The target is a DUF1871 family protein from Bacteroides intestinalis.

Target sequence: MNDVKKTFDTINKIVADWDPLGVGETIAEDEYAGYIPEIIQVMKNDQSLFEYLSQILANELGSGFDSTDMKHVEGLKSICDKIIRAYMEI

Starting binder sequence: PLTDEEVLAMMSEEDRASYDYNWEKDRAIVIDDFGALGEPVDPELVTEIVEWAARPQLKRIRRKLEAELAQ

Structure prediction before any mutation:
């Protein structure tokens, strides 16, 4: 498997495990695949992954994001940290 | 259940334009990601990754078409 494919797979695994829509492990394997290229782009361009994902949650996935709810904020920060660390270790 | 081939043939002009736009955008991003990761571009792998990234949109279009046929 190419190093690029490993990068995509690793990041997709983190997002699928997070599963913000709660669709279940099997469906989650590819439910979020459409976001992975842009997630990498955001990090490559040194842009805010937190802001990107918060907008995805609020606007595209329909799961909602409440910036006044510290569980939502801290949960999203934790996922962003995991993705950023995985990206930097590749 | 509609096949991927049937979905591609039946989708509206609006959905096709959106699907094609996202395809080309993702293809450009994936090619750039090879460069960012220090790897030579592998065209077959680029296509494989872009096809994988396109699956959620294709599923949503399939769901819409199947719902329309059921009405």
């Amino acid at each position: 498997m190419n190093d690029v494919k490993k990068t995509f797979d690793t990041i997709n695994k983190i997002v699928a495990d997070w599963d913000p829509l709660g669709v279940g492990e099997t469906i989650a394997e590819d439910e979020y695949a459409g976001y992975i290229p842009e997630i990498i782009q955001v990090m490559k361009n040194d842009q805010s992954l937190f802001e990107y994902l918060s907008q995805i949650l609020a606007n595209e996935l329909g799961s909602g994001f409440d910036s006044t709810d510290m569980k939502h904020v801290e949960g999203l920060k934790s996922i962003c940290d995991k993705i950023i660390r995985a990206y930097m270790e590749i | 259940p509609l096949t991927d081939e049937e979905v591609l043939a039946m989708m509206s002009e609006e959905d096709r334009a959106s699907y094609d736009y996202n395809w080309e955008k993702d293809r450009a991003i994936v090619i750039d990601d090879f460069g960012a990761l220090g790897e030579p571009v592998d065209p077959e792998l680029v296509t494989e990754i872009v096809e994988w990234a396109a699956r959620p949109q294709l599923k949503r279009i399939r769901r819409k078409l199947e719902a329309e046929l059921a009405q």

All structures and effects described here come from computational predictions of the binding interface, not from measurements.

In the first trial, the p.Val30Ala form is predicted to perform worse against the target than the parent sequence, the best design so far. Val30, in the binder's second helix, rests against target Phe8, whereas alanine makes no steady contact. Shortening the side chain probably leaves part of this aromatic ring without a hydrophobic partner. The binder keeps Val30.

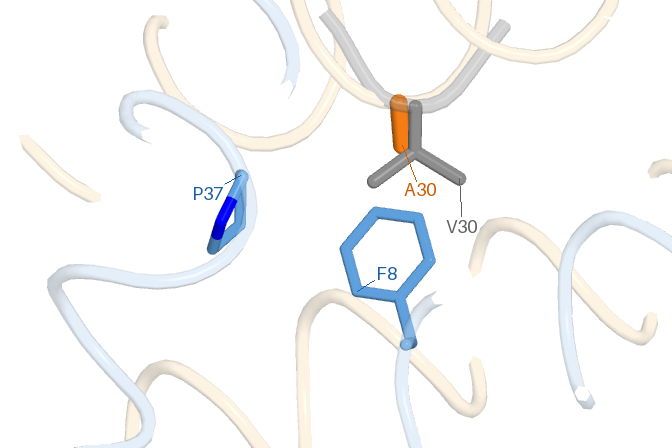
The p.Val30Ala site with target Phe8 and Pro37, showing the old side chain in gray, the new one in orange and target residues in blue. Only one of the repeated predictions is pictured each time, with dashes for its possible hydrogen bonds; the text goes by what most predictions agree on, which may be fewer bonds.

With p.Asp32Ala included, the binder is expected to track the parent sequence closely. Aspartate and alanine at this second-helix position both only graze target Lys44. Opposite charges attract, but this pair seems too loosely associated for the loss of the acid to matter. Asp32 stays.

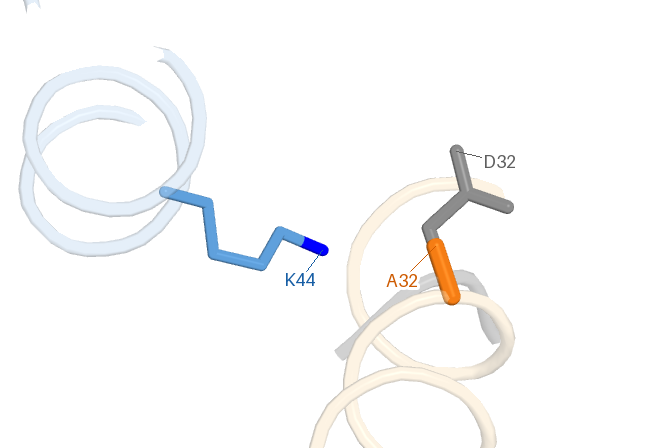
The p.Asp32Ala site with target Lys44.

For p.Leu45Phe, in the binder's third helix, the predicted effect on binding is unfavorable. Phenylalanine lies against target Asn2 and Lys5, just as leucine does. Nearby, binder Glu48 gains a salt bridge to target Lys5, while binder Ile49 loses touch with that lysine. The rigid ring may be awkward to accommodate, although the contacts give no clear cause. Leu45 is retained.

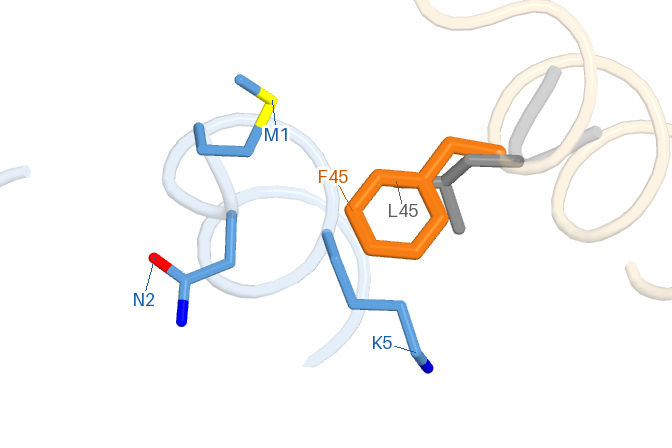
The p.Leu45Phe site with target Met1, Asn2 and Lys5.

The double mutant p.Asp26Glu/p.Ala53Ser is predicted to perform on a par with the parent sequence. In the binder's second helix, Asp26 lies against target Pro37, but the longer glutamate only brushes Gly34 and Pro37. In its third helix, Ala53 touches the same proline and forms a backbone-to-backbone hydrogen bond with target Gly34. Serine keeps the proline contact but loses the bond. The two effects cannot be separated, and neither mutation is adopted.

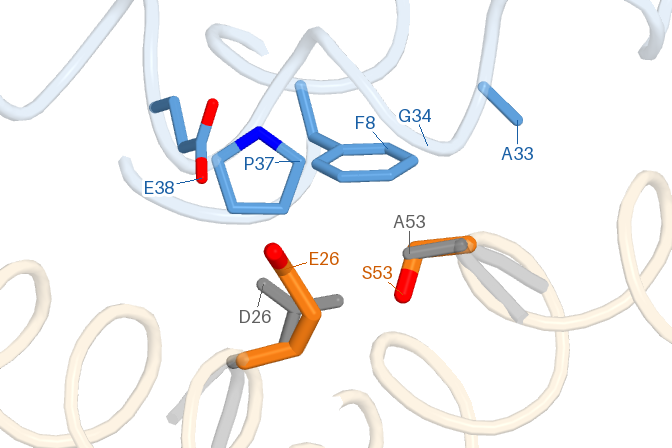
The p.Asp26Glu/p.Ala53Ser sites with target Phe8, Ala33, Gly34, Pro37 and Glu38.

A binder carrying p.Glu39Tyr is expected to match the parent sequence. Glu39, in the loop between the binder's second and third helices, sits close to the like charge of target Asp3. Tyrosine removes that pairing, hydrogen bonds to Asp3 and also touches target Val4. The chemistry looks more suitable, but solvent may weaken both the repulsion and the new bond. Glu39 remains.

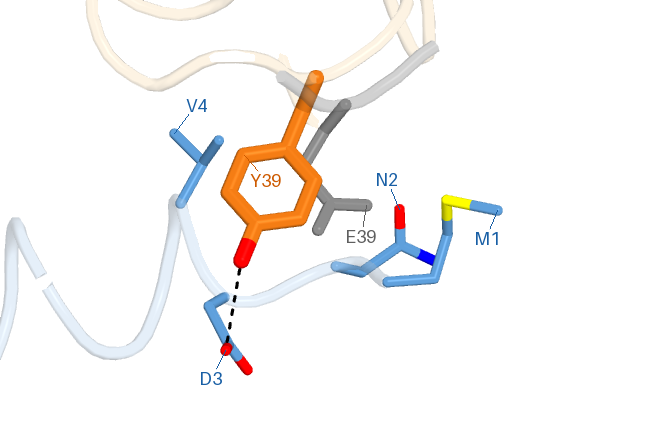
The p.Glu39Tyr site with target Met1, Asn2, Asp3 and Val4.

The mutation p.Glu48Ser has no appreciable predicted effect. Glu48, in the binder's third helix, makes only glancing contact with target Lys5, and the shorter serine has no steady partner. Little appears to depend on this charge in the present design, and the parent sequence is unchanged.

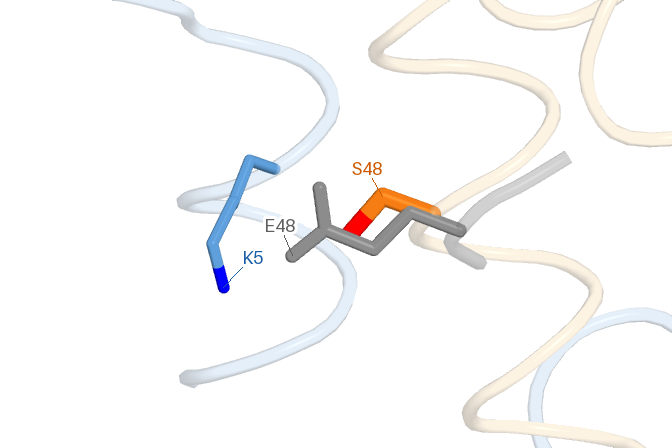
The p.Glu48Ser site with target Lys5.

Against the target, the p.Phe34Ile form is predicted to perform better than the parent sequence. Phe34, in the binder's second helix, contacts target Asn2 and Val4, while isoleucine contacts Val4 alone. Its neighbors also rearrange: binder Leu45 moves from target Asn2 to Val4, and binder Val30 from target Phe8 to Pro37. A compact, branched side chain may let the helices settle more comfortably around the target's valine than a broad ring does. This variant becomes the parent sequence.

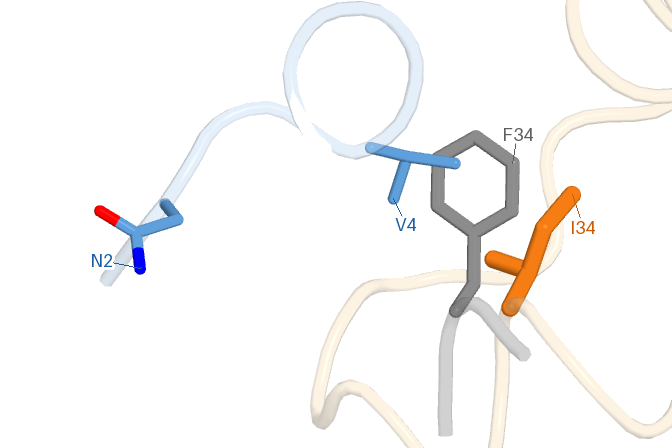
The p.Phe34Ile site with target Asn2 and Val4.

With p.Asp26Asn/p.Ala53Ile, the binder is expected to underperform the parent sequence. At binder position 26, a faint contact with target Gly34 disappears. Binder Ile53 presses against target Ala33 and Pro37 but lacks alanine's backbone bond to Gly34, and the salt bridge from binder Lys25 to target Glu38 is lost. Extra bulk where the backbones approach closely could push them apart, though this trial does not isolate either mutation. Both are discarded.

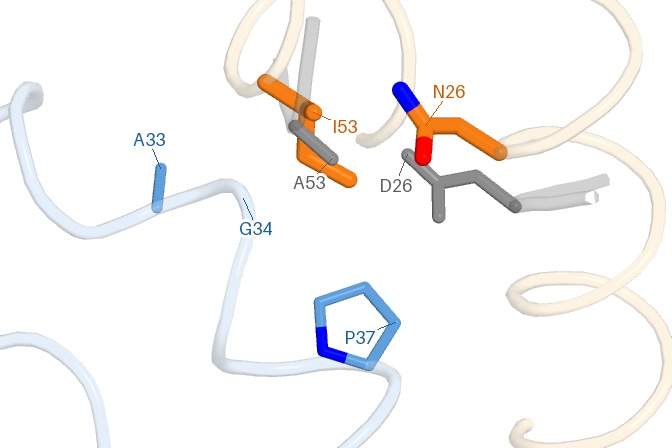
The p.Asp26Asn/p.Ala53Ile sites with target Ala33, Gly34 and Pro37.

The predicted effect of p.Ile34Thr is neutral. Threonine only skims target Val4, which isoleucine contacts firmly, while binder Val30 returns from target Pro37 to Phe8 and binder Asp33 gains a hydrogen bond to target Tyr87. Threonine and isoleucine both branch at the beta carbon, so shape may count for more here than hydrophobicity alone. Ile34 is kept.

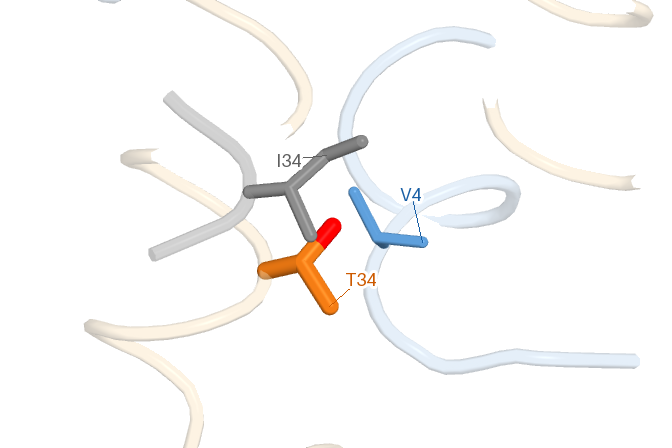
The p.Ile34Thr site with target Val4.

The p.Arg60Trp form performs about as well as the parent sequence in the prediction. Arg60, in the binder's third helix, scarcely reaches target Glu31, and tryptophan finds no steady contact. The backbone bond between binder Ala53 and target Gly34 also disappears without an evident penalty, suggesting that this bond is dispensable. Arg60 stays.

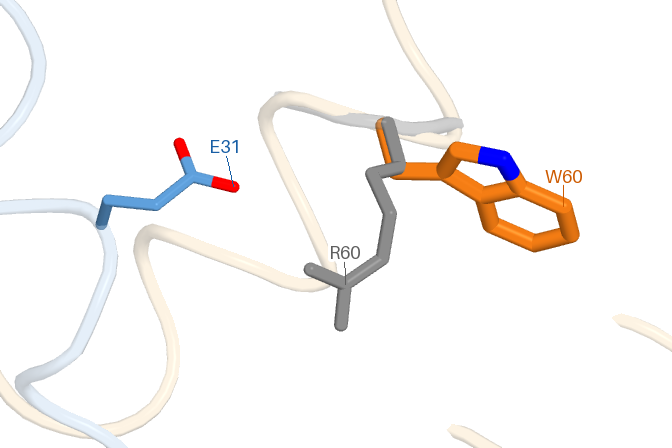
The p.Arg60Trp site with target Glu31.

With p.Glu13Pro/p.Asp26Asn included, the binder is predicted to outbind the parent sequence. Binder position 13, early in the second helix, has no steady target contact as either residue. Binder Asn26 lightly touches target Gly34, as aspartate does, and now Pro37 too, while binder Arg60 gains a salt bridge to target Glu31. Proline can stabilize the start of a helix, and removing acidic groups may suit an acidic target, but neither mutation can be credited alone. Both enter the parent sequence.

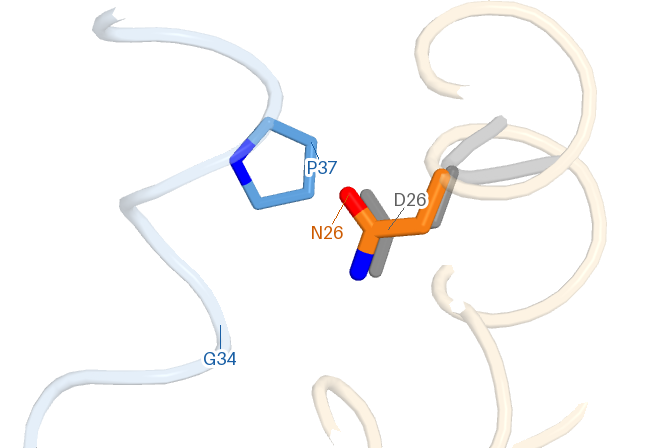
The p.Asp26Asn site with target Gly34 and Pro37.

For p.Asn26Lys/p.Ala53Val, the computed effect is unfavorable. Binder Lys26 replaces asparagine's light contacts with a hydrogen bond to the backbone of target Gly34 and a salt bridge to target Glu38. Binder Lys25 loses its own bridge to Glu38, however, so one lysine merely takes over from another. Binder Val53 lies against target Gly34 and Pro37 without the backbone bond. Crowding at position 53 is plausible but unproven, and the pair is dropped.

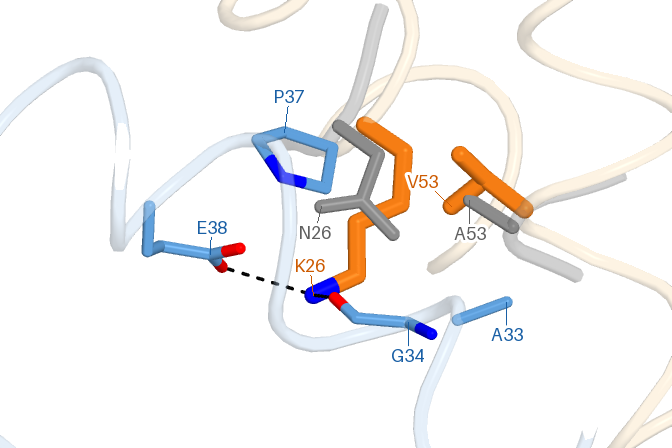
The p.Asn26Lys/p.Ala53Val sites with target Ala33, Gly34, Pro37 and Glu38.

The p.Ala53Gln form is predicted to perform far worse than the parent sequence. Binder Ala53 fits closely against target Gly34 and Pro37, but with glutamine the binder cannot be placed reliably on the target, so no new contacts can be described. This single mutation supports the inference that the site has little room, consistent with the tolerated serine pair and the poorer valine and isoleucine pairs. Ala53 is retained.

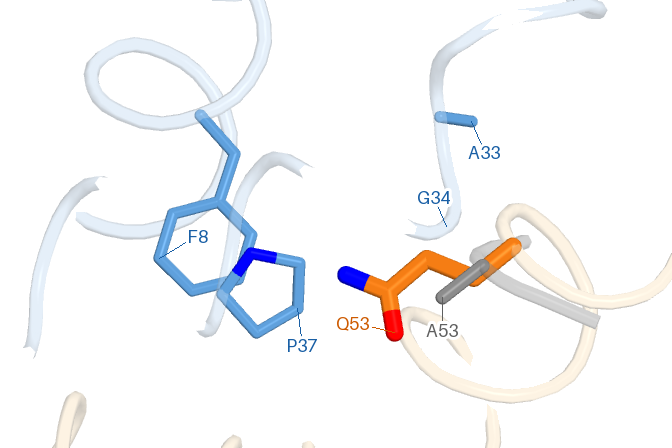
The p.Ala53Gln site with target Phe8, Ala33, Gly34 and Pro37.

A binder carrying p.Ile34Ala is expected to fall far short of the parent sequence. Alanine hardly reaches target Val4. Binder Asp33 also loses its contact with target Phe8 and its hydrogen bond to the backbone of target Gln41, and binder Ala36 leaves target Lys44. Threonine is tolerated with similarly weak Val4 contact, so that loss alone cannot explain the result. A medium-sized, branched residue may be needed to support the surrounding packing. Ile34 remains.

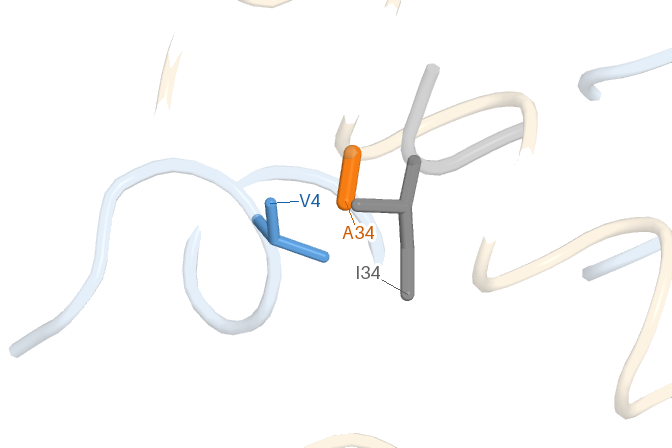
The p.Ile34Ala site with target Val4.

The mutation p.Leu45Gln is neutral in the prediction. Binder Leu45 touches target Val4 and Lys5, and glutamine keeps only Val4. Binder Glu48 loses its salt bridge to that lysine, while binder Trp52 comes into contact with it. Taken with the earlier phenylalanine result, this suggests that the position accepts a polar group more readily than a bulky ring. The parent sequence keeps leucine.

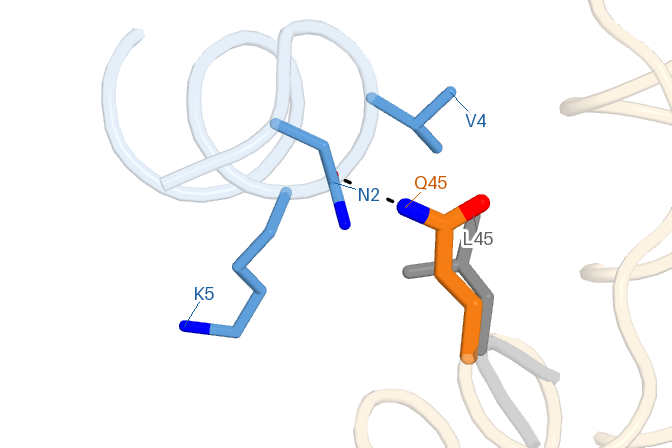
The p.Leu45Gln site with target Asn2, Val4 and Lys5.

Against the target, the p.Ile29Phe/p.Ala53Gly form is predicted to perform far worse than the parent sequence. In the binder's second helix, Phe29 touches the same target residues as isoleucine: Pro37, Glu38 and Gln41. Binder Gly53 preserves the backbone bond to target Gly34 but gives up the contact with Pro37. Losing alanine's methyl group could leave a gap, and glycine tends to destabilize helices, but the new ring at position 29 could also be responsible. Neither mutation is carried forward.

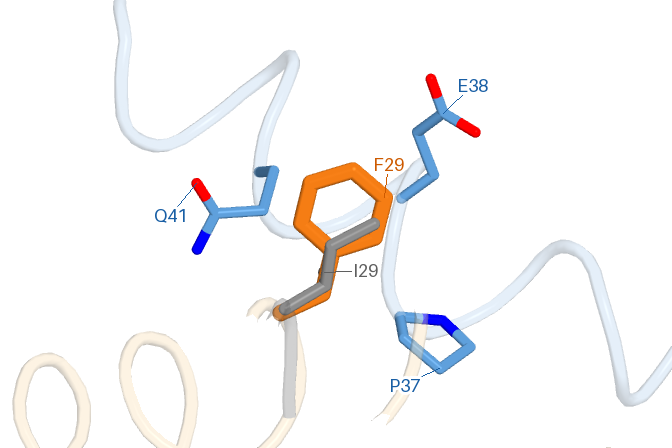
The p.Ile29Phe site with target Pro37, Glu38 and Gln41.

With p.Glu39Arg, the binder is expected to stay level with the parent sequence. Arginine in the binder's loop keeps glutamate's contact with target Val4 and removes the like charge beside target Asp3, but forms no salt bridge. Since acidic, aromatic and basic residues all fare alike, this position seems to contribute little. Glu39 is left in place.

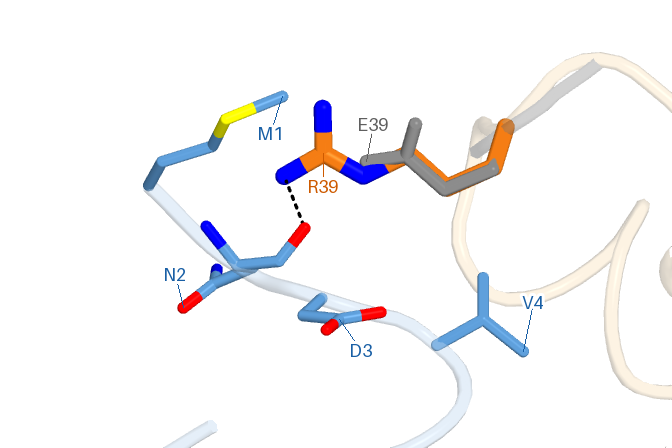
The p.Glu39Arg site with target Met1, Asn2, Asp3 and Val4.

The predicted effect of p.Ala36Pro is unfavorable. Ala36, late in the binder's second helix, rests against target Lys44, whereas proline has no steady contact. Binder Asp33 gains hydrogen bonds but loses its packing against target Phe8 and Ile40, and binder Val30 leaves target Pro37. Proline cannot donate a helical backbone hydrogen bond, so it probably distorts this stretch of the interface. Ala36 stays.

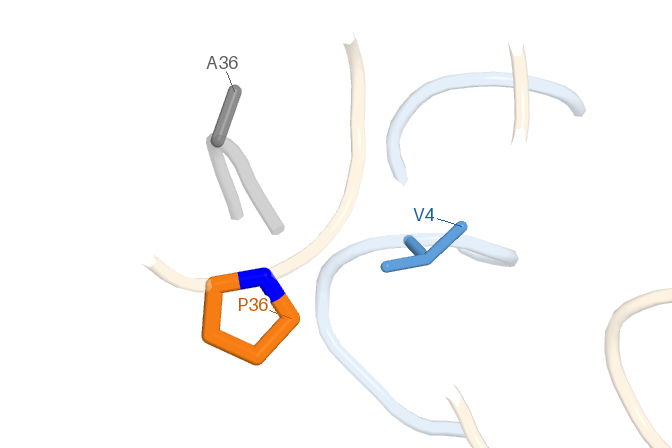
The p.Ala36Pro site with target Val4, with the old binder superimposed on the new pose.

The p.Asp33Ile form is predicted to perform better than the parent sequence. Asp33, in the binder's second helix, hydrogen bonds to the backbone of target Gln41 but holds its charge against the nonpolar target residues Phe8 and Ile40. Isoleucine gives up the bond, keeps both nonpolar contacts and adds target Pro37. A hydrocarbon side chain suits this patch and probably avoids the cost of stripping water from a carboxylate. The mutation is adopted.

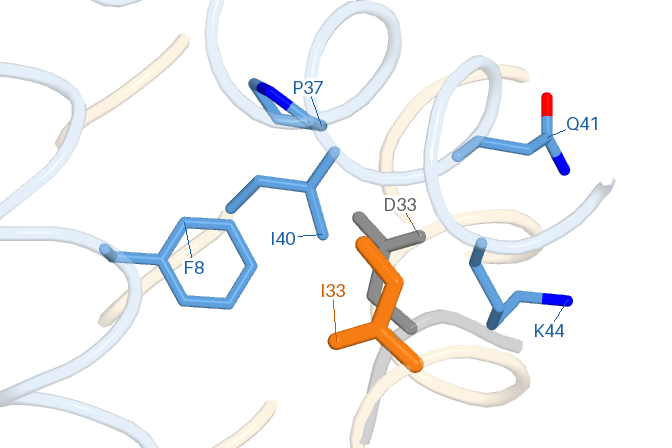
The p.Asp33Ile site with target Phe8, Pro37, Ile40, Gln41 and Lys44.

The best design overall is therefore p.Glu13Pro/p.Asp26Asn/p.Asp33Ile/p.Phe34Ile. It is predicted to bind far better than the starting design, with a confidently modelled interface.

Final binder sequence: PLTDEEVLAMMSPEDRASYDYNWEKNRAIVIDIIGALGEPVDPELVTEIVEWAARPQLKRIRRKLEAELAQ

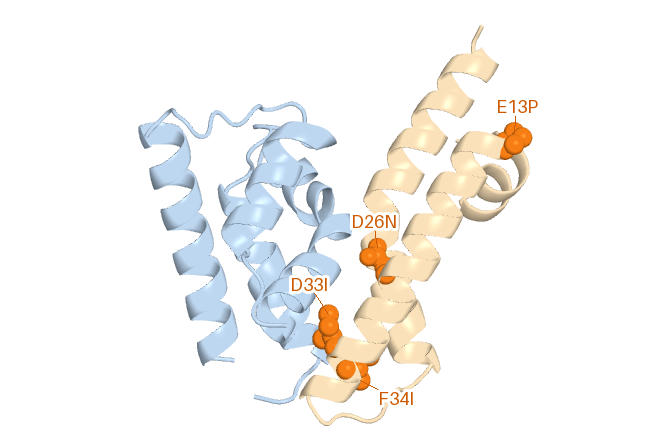
The whole final complex, with the target in pale blue, the binder in pale orange and the side chains that differ from the start as orange spheres.

For this target, the predictions favor a binder whose helices cover the nonpolar surface formed by target Val4, Phe8, Ile36, Pro37 and Ile40. Binder Val30 and Ile33 supply aliphatic contacts to the target's Phe8 and Pro37, faring better than alanine and aspartate respectively. Binder Ile29, Leu37, Ile49 and Trp52 complete this cover, although none is tested alone. Beside target Val4, binder position 34 favors a beta-branched residue, isoleucine or threonine, and position 45 accepts leucine or glutamine. Binder position 53 favors a small side chain against target Gly34 and Pro37, with alanine the best supported choice.

Around this core, the model pairs binder Lys25, Asp32, Glu48, Lys59 and Arg60 with target Glu38, Lys44, Lys5, Asp30 and Glu31, respectively. The substitutions tried at binder positions 32, 39, 48 and 60 make little difference, so these outer sites appear to offer latitude. Binder Pro13 and Asn26 are favored as a pair. The predictions argue against a long or bulky residue at binder position 53, alanine at 30 or 34, phenylalanine at 34 or 45, aspartate at 33, proline at 36, and the combination of Phe29 with Gly53.